# Antibody Fv contacts with a Turicibacter glycosyltransferase

The target is a glycosyltransferase from Turicibacter, possibly a single domain of it.

Target sequence: MEINSDFHIVYASDNKFAEILGVSMVSLFQNNKDANSITLYILDGGISEQNKKRLDEICFTYGRGLPIWIQAVNIQEIIG

Starting Fv, numbered sequentially along each chain: VH: EVQLVQSGAEVKKPGASVKVSCKASGFNIALNNIHWVRQRPGQGLEWIGWIFPANDKTMFDPKFQGKARITVDASISTAYLELSRLRSDDTAVYYCSRDMDHYWGQGTLVTVSS VL: AVVMTQTPLSLPVTLGQPASISCKSSQSLEGGYGIQPLNWFQQRPGQSPKRLIYLASNRASGVPDRFSGSGSGTDFTLKISRVEAEDLGVYYCWQSLGFSITFGQGTKLEIK

The predicted pose of the binder on its target:
């Protein structure tokens, strides 16, 4: 059985839940250390610039690509 | 199988510029971090900087601000390090790395001498 | 900038004995979510570096359990419980707080 280790994960959050999103991201990275790549797409429901920087730093610290930030109002056009 | 293959050794005179390439295979270079690190002869490691191509985000060690540029051409899966105004103490082996982990290029020796 | 200071810079050891390397940062490495972005590299002669420890105490994939990392804040330690001949090389601590990376000077592990 062949396993694809390139993950594409979509999260949606606003600023109120950004800390919980951060906890989820840490759990994802801790439980998928051997994945070839993990790409995060975050549907931005109004996350502050300060919290975006904190979430970016989690990715950097784990050696993963930074989140790709997607404005939530345009989700239909981006996901296609 | 992730692989990073760098361009060959360069010999330059002081004041010149050099551009080192790092061709990636086995992953999408646009969605991953690429770092550049150098090691001068007999010395330790120096971090130069990093790029995340999808967001066009770069950061550099202050020592390399204005001296180094890091770019990526995703269509050919290749990262570049350009150094300007070379001096003899820029002689070093230059490495690219995905994520500062176990995926490294083979290194490129840049020699700067008059 | 965060300065990383390693001691000792040269560490002669006897095979089968423990080894310990200290790394101190000029400022606290406490990051959000309780994480300490402190890493350890091993560089064997003629090779690219490889990561042994990340987040102060987590072994990277494939790293033997004789390697352990500990510490928090400004004081960190890499330990090898029993040195083997293959452990020869230079060990670097490095920090990755705030999208910035700085290395310690390196510690050369020499087998007596």
């Amino acid at each position: 059985m062949e396993i694809n280790s390139d993950f594409h994960i979509v999260y949606a959050s606003d600023n109120k839940f950004a800390e919980i999103l951060g906890v989820s991201m840490v759990s994802l990275f801790q439980n998928n250390k051997d994945a070839n790549s993990i790409t995060l797409y975050i549907l931005d429901g109004g996350i502050s610039e300060q919290n975006k920087k904190r979430l970016d730093e989690i990715c950097f610290t784990y050696g993963r690509g930074l989140p790709i930030w997607i404005q939530a109002v345009n989700i239909q056009e981006i996901i296609g | 199988e992730v692989q990073l293959v760098q361009s060959g050794a360069e010999v330059k005179k002081p004041g010149a510029s050099v551009k080192v390439s790092c061709k990636a295979s086995g992953f999408n270079i646009a969605l991953n971090n690429i770092h550049w690190v150098r090691q001068r002869p007999g010395q330790g490691l120096e971090w130069i900087g990093w790029i995340f191509p999808a967001n066009d985000k770069t950061m550099f060690d202050p020592k390399f601000q204005g001296k180094a540029r890091i770019t990526v051409d995703a269509s050919i899966s290749t990262a570049y390090l350009e150094l300007s105004r070379l001096r003899s103490d820029d002689t070093a082996v230059y490495y690219c790395s995905r994520d500062m982990d176990h995926y490294w290029g083979q290194g490129t020796l840049v020699t700067v001498s008059s | 900038a965060v300065v990383m200071t390693q001691t000792p810079l040269s560490l002669p050891v006897t095979l089968g004995q423990p080894a310990s390397i200290s790394c101190k940062s000029s400022q606290s490495l406490e990051g959000g979510y309780g994480i300490q972005p402190l890493n350890w590299f091993q560089q064997r002669p003629g090779q690219s570096p490889k990561r042994l420890i990340y987040l102060a105490s987590n072994r990277a994939s494939g790293v033997p359990d004789r390697f352990s990392g500990s510490g928090s804040g400004t004081d960190f330690t890499l330990k090898i419980s029993r040195v083997e001949a293959e452990d020869l090389g230079v060990y670097y601590c490095w920090q990755s707080l705030g999208f910035s990376i700085t290395f310690g000077q390196g510690t050369k592990l020499e087998i007596k």

All structures and binding effects described here are computed predictions, and none has been measured in an experiment.

## The CDR3 loops and their surroundings

The variant VH D99N + VL G98Y + VL F99L + VL I101L is predicted to bind much worse than the starting Fv, which remains the parent sequence. In CDR-L3, VL F99 spans target K53, D56, E57 and F60, whereas leucine reaches only F60. VL L101 still meets target F60, VL Y98 finds no stable partner, and VH N99 adds a hydrogen bond to the target G63 backbone. Losing the broad aromatic contact is a plausible cause, though it is not isolated.

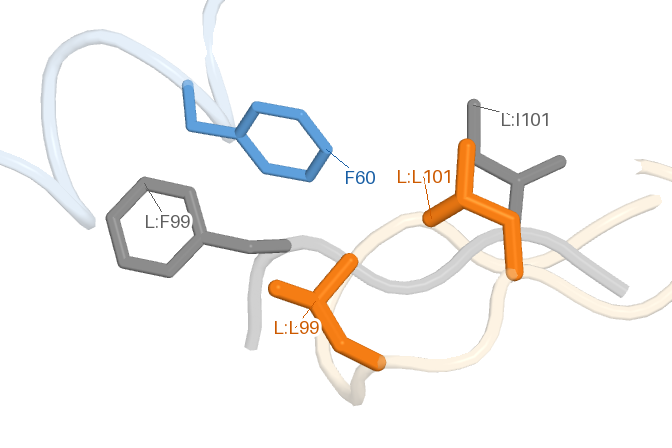
VL F99L and VL I101L beside target F60, with the old binder overlaid on the new pose, old side chains in gray, new ones in orange and target residues in blue. These views use one predicted model apiece and draw its polar contacts as dashes; the text counts only contacts that most of the models share.

Predicted binding is reduced by VH N33R + VH F52E + VH R98D + VL S100R. Glutamate gives up the packing of VH F52 on target G65 and L66, and aspartate loses the hydrogen bonds from VH R98 to target N36. VH R33 keeps the bond to the target R64 backbone and reaches F60, while VL R100 only grazes F60. Relieving the charge repulsion between VH R98 and target R64 apparently does not offset the losses.

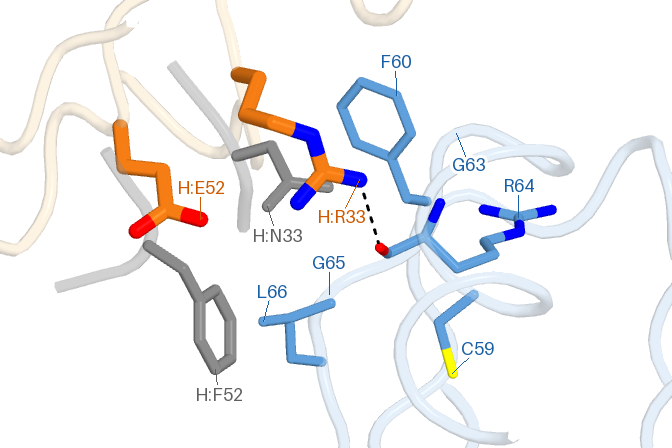
VH N33R and VH F52E near target F60, R64, G65 and L66.

## The heavy-chain loops and the target's loops and strands

VH G26F leaves predicted binding essentially unchanged, and the parent sequence is kept. The backbone hydrogen bond from this CDR-H1 position to target N36 survives, as it needs no particular side chain. The new ring touches target I3, with no net benefit.

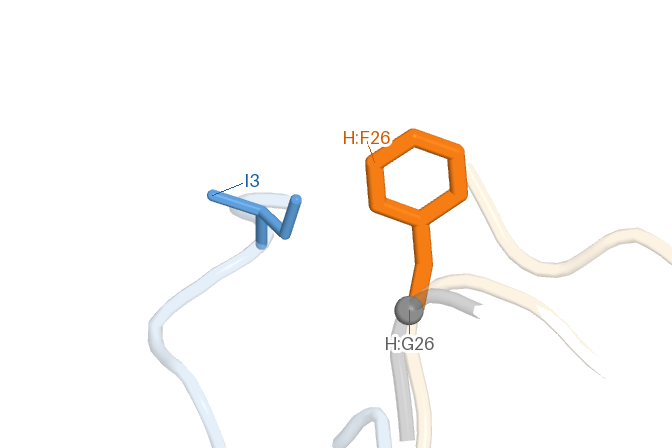
VH G26F beside target I3.

With VH F52H, predicted binding is again about the same, so phenylalanine stays. Histidine preserves the CDR-H2 packing on target G65 and L66 and adds a hydrogen bond to the L66 backbone, while VH R98 loses its bond to the target N36 side chain. A smaller, more polar ring seems an adequate substitute.

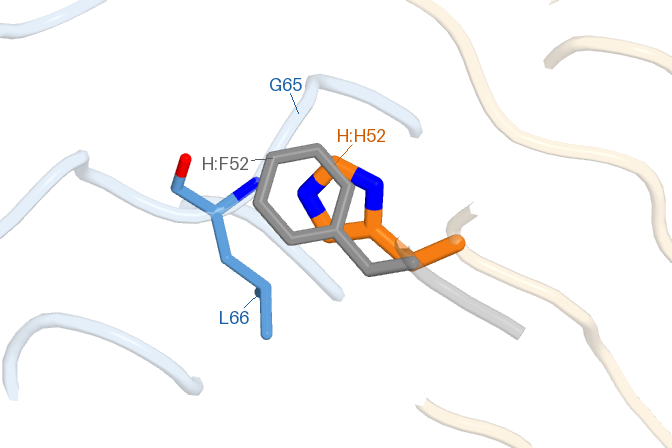
VH F52H against target G65 and L66.

For VH F52M, the modelled interaction gets much weaker. Methionine retains target L66 but no longer covers G65. Glycine leaves its backbone exposed, and the histidine and methionine results together suggest that a flat ring suits this surface better than a flexible hydrophobic chain.

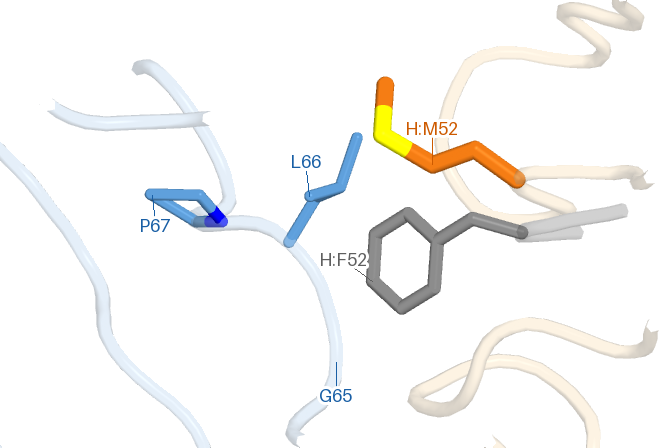
VH F52M near target G65, L66 and P67.

VH A54D + VH D99M + VL F99W + VL I101L is predicted to bind far worse. The model cannot place this variant reliably, so its contacts offer no explanation. On chemical grounds, VH D54 may be unwelcome beside hydrophobic target I68, and tryptophan may be too bulky for the space VL F99 fills.

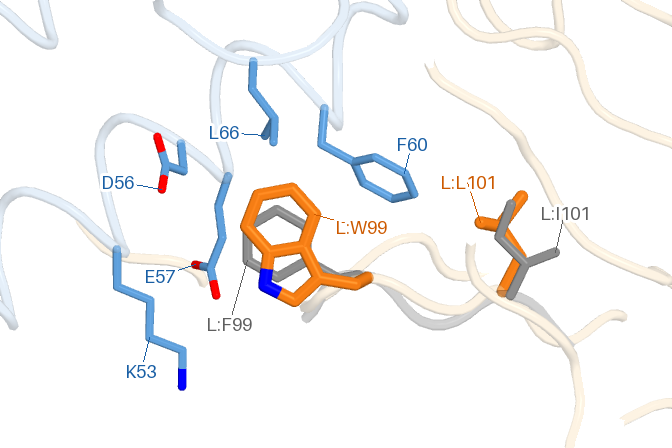
VL F99W and VL I101L with target K53, D56, E57, F60 and L66.

The modelled interaction also weakens with VH F27I + VH L31I + VH R98N + VL S61L. VH I31 extends its packing from target T39 to I68, and VH I27 stays marginal. However, VH N98 loses the hydrogen bonds to target N36, and VL L61 replaces a hydrogen bond to target D34 with nonpolar contact. Leaving these polar groups without partners probably costs more than the extra packing returns.

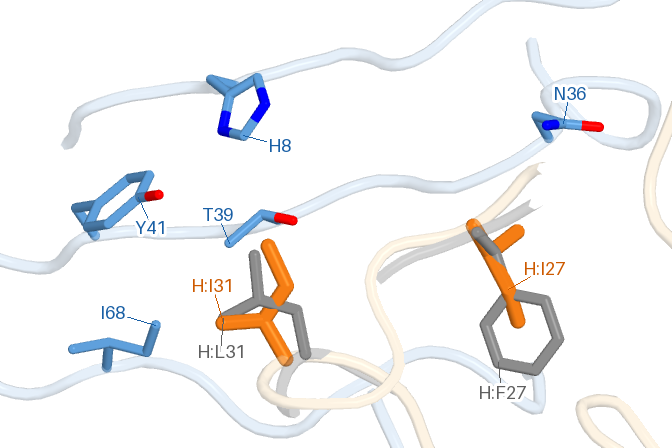
VH L31I and VH F27I near target N36, T39, Y41 and I68.

VH N33A makes no appreciable difference to predicted binding and is not carried forward. Alanine cannot reproduce the hydrogen bond to the target R64 backbone and only brushes G63 and G65. That bond appears dispensable, although new contacts, such as VH W50 on target G65, may compensate.

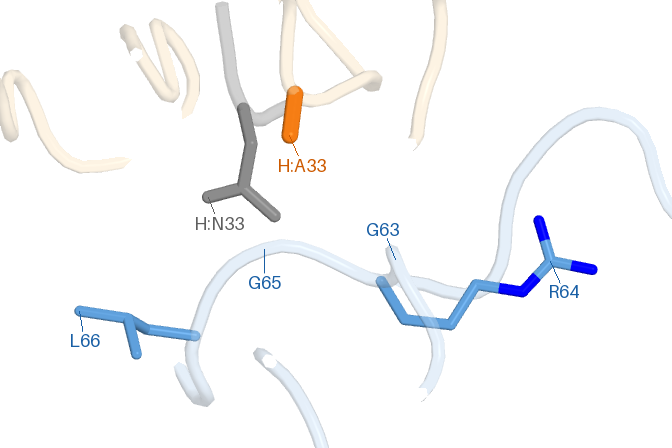
VH N33A beside target G63, R64, G65 and L66.

## The light-chain loops and the target helices

Predicted binding is sharply reduced for VH D99Y + VL Y33R + VL S96E + VL F99M, and no dependable pose emerges. In the parent sequence, VL Y33 lies on target E19, G22 and I58, and VL S96 and F99 meet target F60. Removing both rings and placing a charge beside F60 could each be harmful, but this remains conjecture.

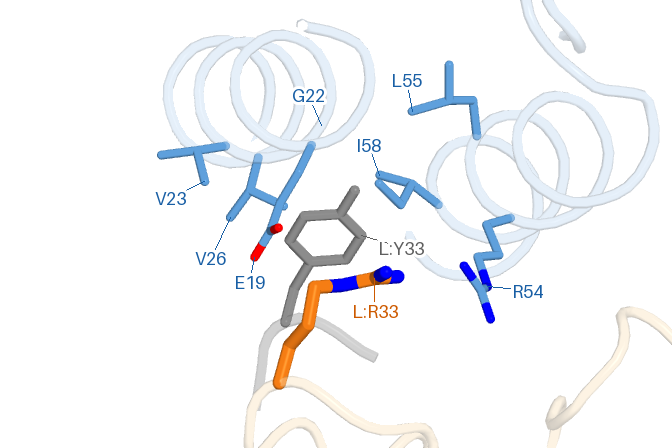
VL Y33R, overlaid on the parent's pose, near target E19, G22, V23, R54 and I58.

VH N32Y + VH R98H + VL Y33S + VL S61Y is likewise predicted to bind much worse. VL S33 and VH H98 make no lasting contact, and VL Y61 exchanges the hydrogen bond to target D34 for packing on E2. VH Y32 gains target S37. Serine is presumably too short to cover the helical patch that VL Y33 occupies.

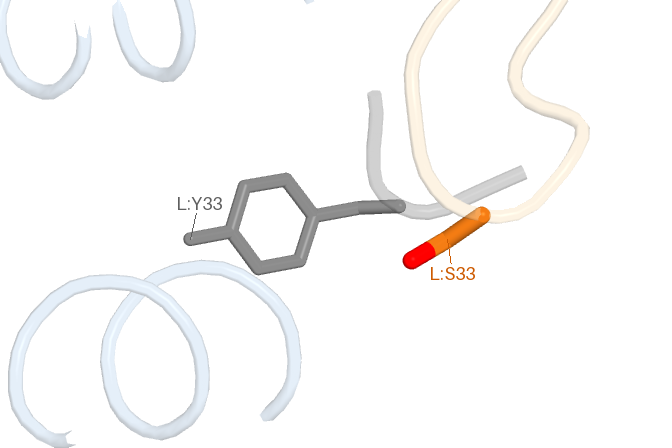
VL Y33S, with the old binder overlaid on the new pose and no target residue close enough to be drawn.

With VH W50I + VH A54V + VL I35L + VL S96V, the modelled interaction becomes far weaker and the pose shifts. VH W50 bridges target F60 and L66, but isoleucine holds only F60. VH V54 gains packing on target I68 and VL V96 on target E57 and T61, while VL L35 makes only glancing contact. These local gains accompany lost bonds from VH G26 and R98 to target N36, suggesting that the Fv is seated less well overall.

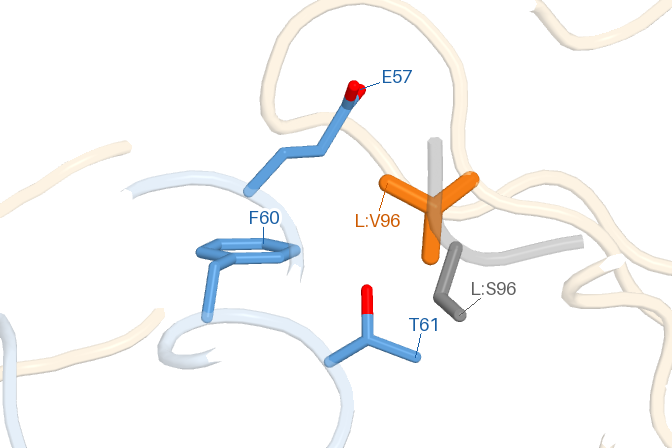
VL S96V near target E57, F60 and T61, with the old binder overlaid on the new pose.

VH N33R + VH R98Q + VL Y54M + VL G98S lowers predicted binding. VH R33 adds packing on target F60 and L66, and VL S98 forms hydrogen bonds with target K53 and E57. Against this, VL M54 loses target K33, and VH Q98 and G26 both lose target N36. Every replacement of VH R98 so far accompanies a decline, which hints that its long hydrogen-bond donor matters.

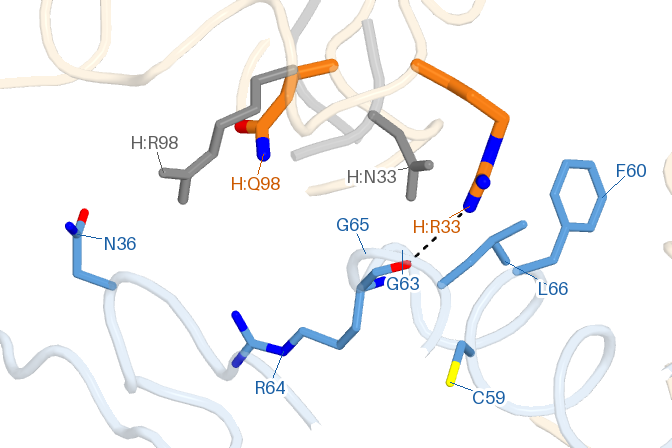
VH N33R and VH R98Q near target N36, F60, R64 and L66.

## CDR-H2 and the light-chain contacts

VH K57R is predicted to bind better and becomes the parent sequence. Arginine preserves the salt bridge to target D56 and also packs on L66, while VH D99 gains contact with target R64. The broad guanidinium group may serve the acidic and hydrophobic neighbours together more effectively than lysine does. The gain comes even though VL Y54 loses contact with target K33.

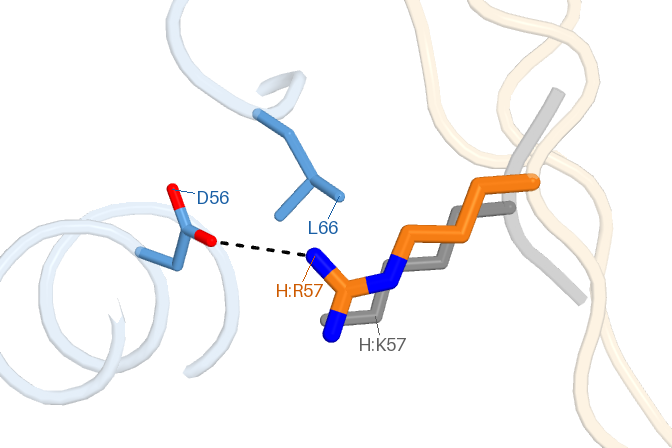
VH K57R with target D56 and L66.

On this background, predicted binding is improved by VH A54Y + VL G32S + VL Y33F + VL S96N, and all four mutations enter the parent sequence. VH Y54 packs on target I68, which alanine only grazes, and VL S32 gains a hydrogen bond to target R54. VL F33 gives up target L55 and the tyrosine's hydrogen bond to N51, but picks up G22 and V23 while keeping E19, R54 and I58. VL N96 extends from target F60 to T61. Closer packing that spares the existing rings is a likely explanation, but no single mutation can be credited.

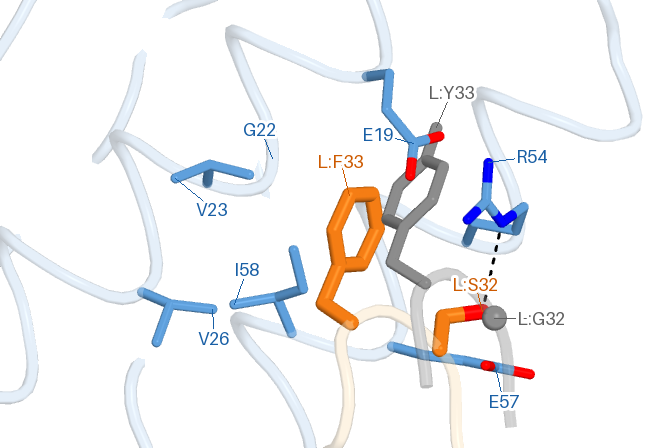
VL Y33F and VL G32S near target E19, G22, V23, R54 and I58.

VH F52L + VH R57F + VL I35L + VL I101Q makes the modelled interaction much weaker and produces a different pose. VH L52 and F57 both settle on target F60, abandoning the packing on target G65 and L66 and the salt bridge to D56. VL Q101 loses target F60, while VL L35 keeps target I58. The result is consistent with a need for a ring at VH 52 and a positive charge at VH 57.

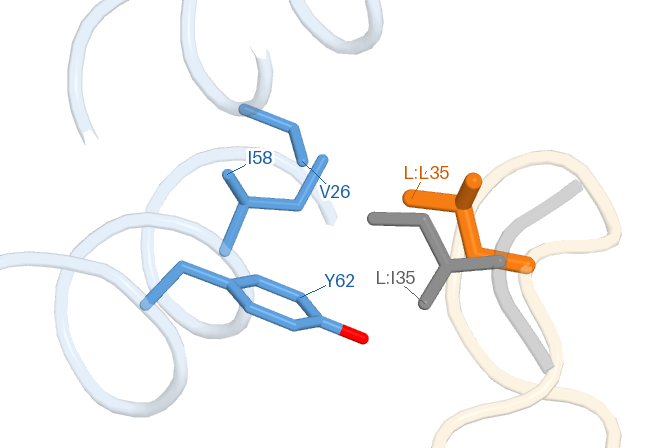
VL I35L near target V26, I58 and Y62, with the old binder overlaid on the new pose.

Predicted binding is unchanged by VL S32T, and serine is retained. Threonine loses the hydrogen bond to target R54, and VL N58 switches its bond from target Q30 to K33. The bond to R54 therefore seems to contribute little, or to be readily compensated.

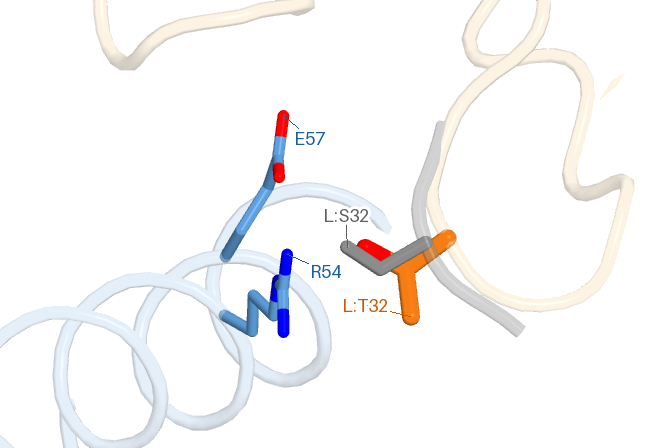
VL S32T beside target R54 and E57.

VL Y54M, this time alone, has no clear effect on predicted binding and is not adopted. Methionine at this framework position keeps target Y62 but loses K33. The K33 contact thus appears optional, and the earlier decline involving this mutation probably arose from the accompanying changes.

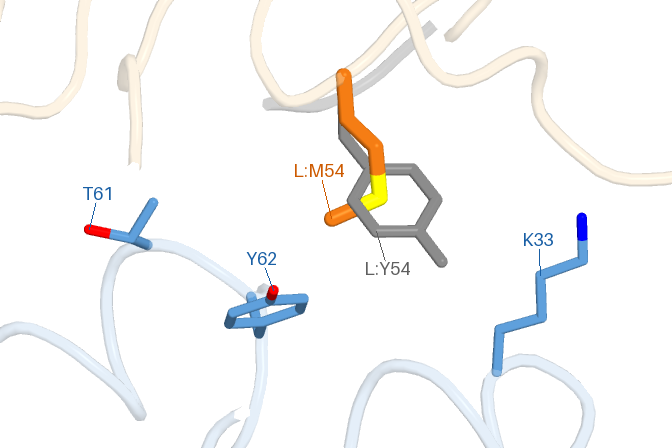
VL Y54M near target K33, T61 and Y62.

VH Y54A + VH R57K + VL F33Y + VL N96S, which restores the starting Fv except for VL S32, is predicted to bind worse than the parent sequence. VL Y33 and S32 lose target R54, and VL S96 loses target T61. Yet VH A54 still meets target I68, and VH K57 reaches both target D56 and L66. Any advantage of the larger VH side chains presumably lies in the quality of these contacts rather than their presence.

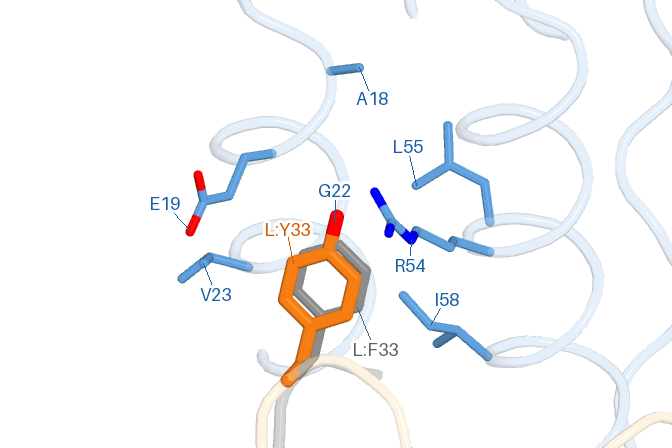
VL F33Y near target E19, G22, V23, R54 and I58.

## What the target asks of a binder

The best design overall carries VH A54Y + VH K57R + VL G32S + VL Y33F + VL S96N. It has a confidently modelled interface and is predicted to bind better than the starting Fv.

Its sequence is: VH: EVQLVQSGAEVKKPGASVKVSCKASGFNIALNNIHWVRQRPGQGLEWIGWIFPYNDRTMFDPKFQGKARITVDASISTAYLELSRLRSDDTAVYYCSRDMDHYWGQGTLVTVSS VL: AVVMTQTPLSLPVTLGQPASISCKSSQSLEGSFGIQPLNWFQQRPGQSPKRLIYLASNRASGVPDRFSGSGSGTDFTLKISRVEAEDLGVYYCWQNLGFSITFGQGTKLEIK

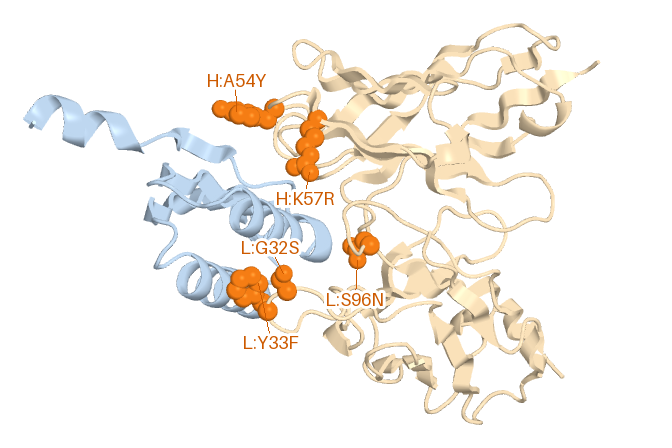
The whole final complex, with the target in pale blue, the binder in pale orange and side chains that differ from the start as orange spheres.

The predictions favor hydrophobic enclosure of target F60, chiefly by VH W50, VL F99 and VL I101, and an aromatic ring at VL 33 against target E19, G22, V23 and I58. They also favor keeping VH R98 as a donor to target N36. These preferences are inferred from combined mutations. Single mutations give firmer support for a flat ring, phenylalanine or histidine, at VH 52 over target G65 and L66, and for arginine over lysine at VH 57 beside target D56. VH Y54, VL S32, VL F33 and VL N96 are favored as a group.

VH 26, VH 33, VL 32 and VL 54 each tolerate the substitution tested alone. The predictions argue against replacing the interface rings of VH 50, VH 52, VL 33 and VL 99 with nonaromatic side chains, and against trading the salt bridge to target D56 or the hydrogen bonds to N36 for extra packing elsewhere.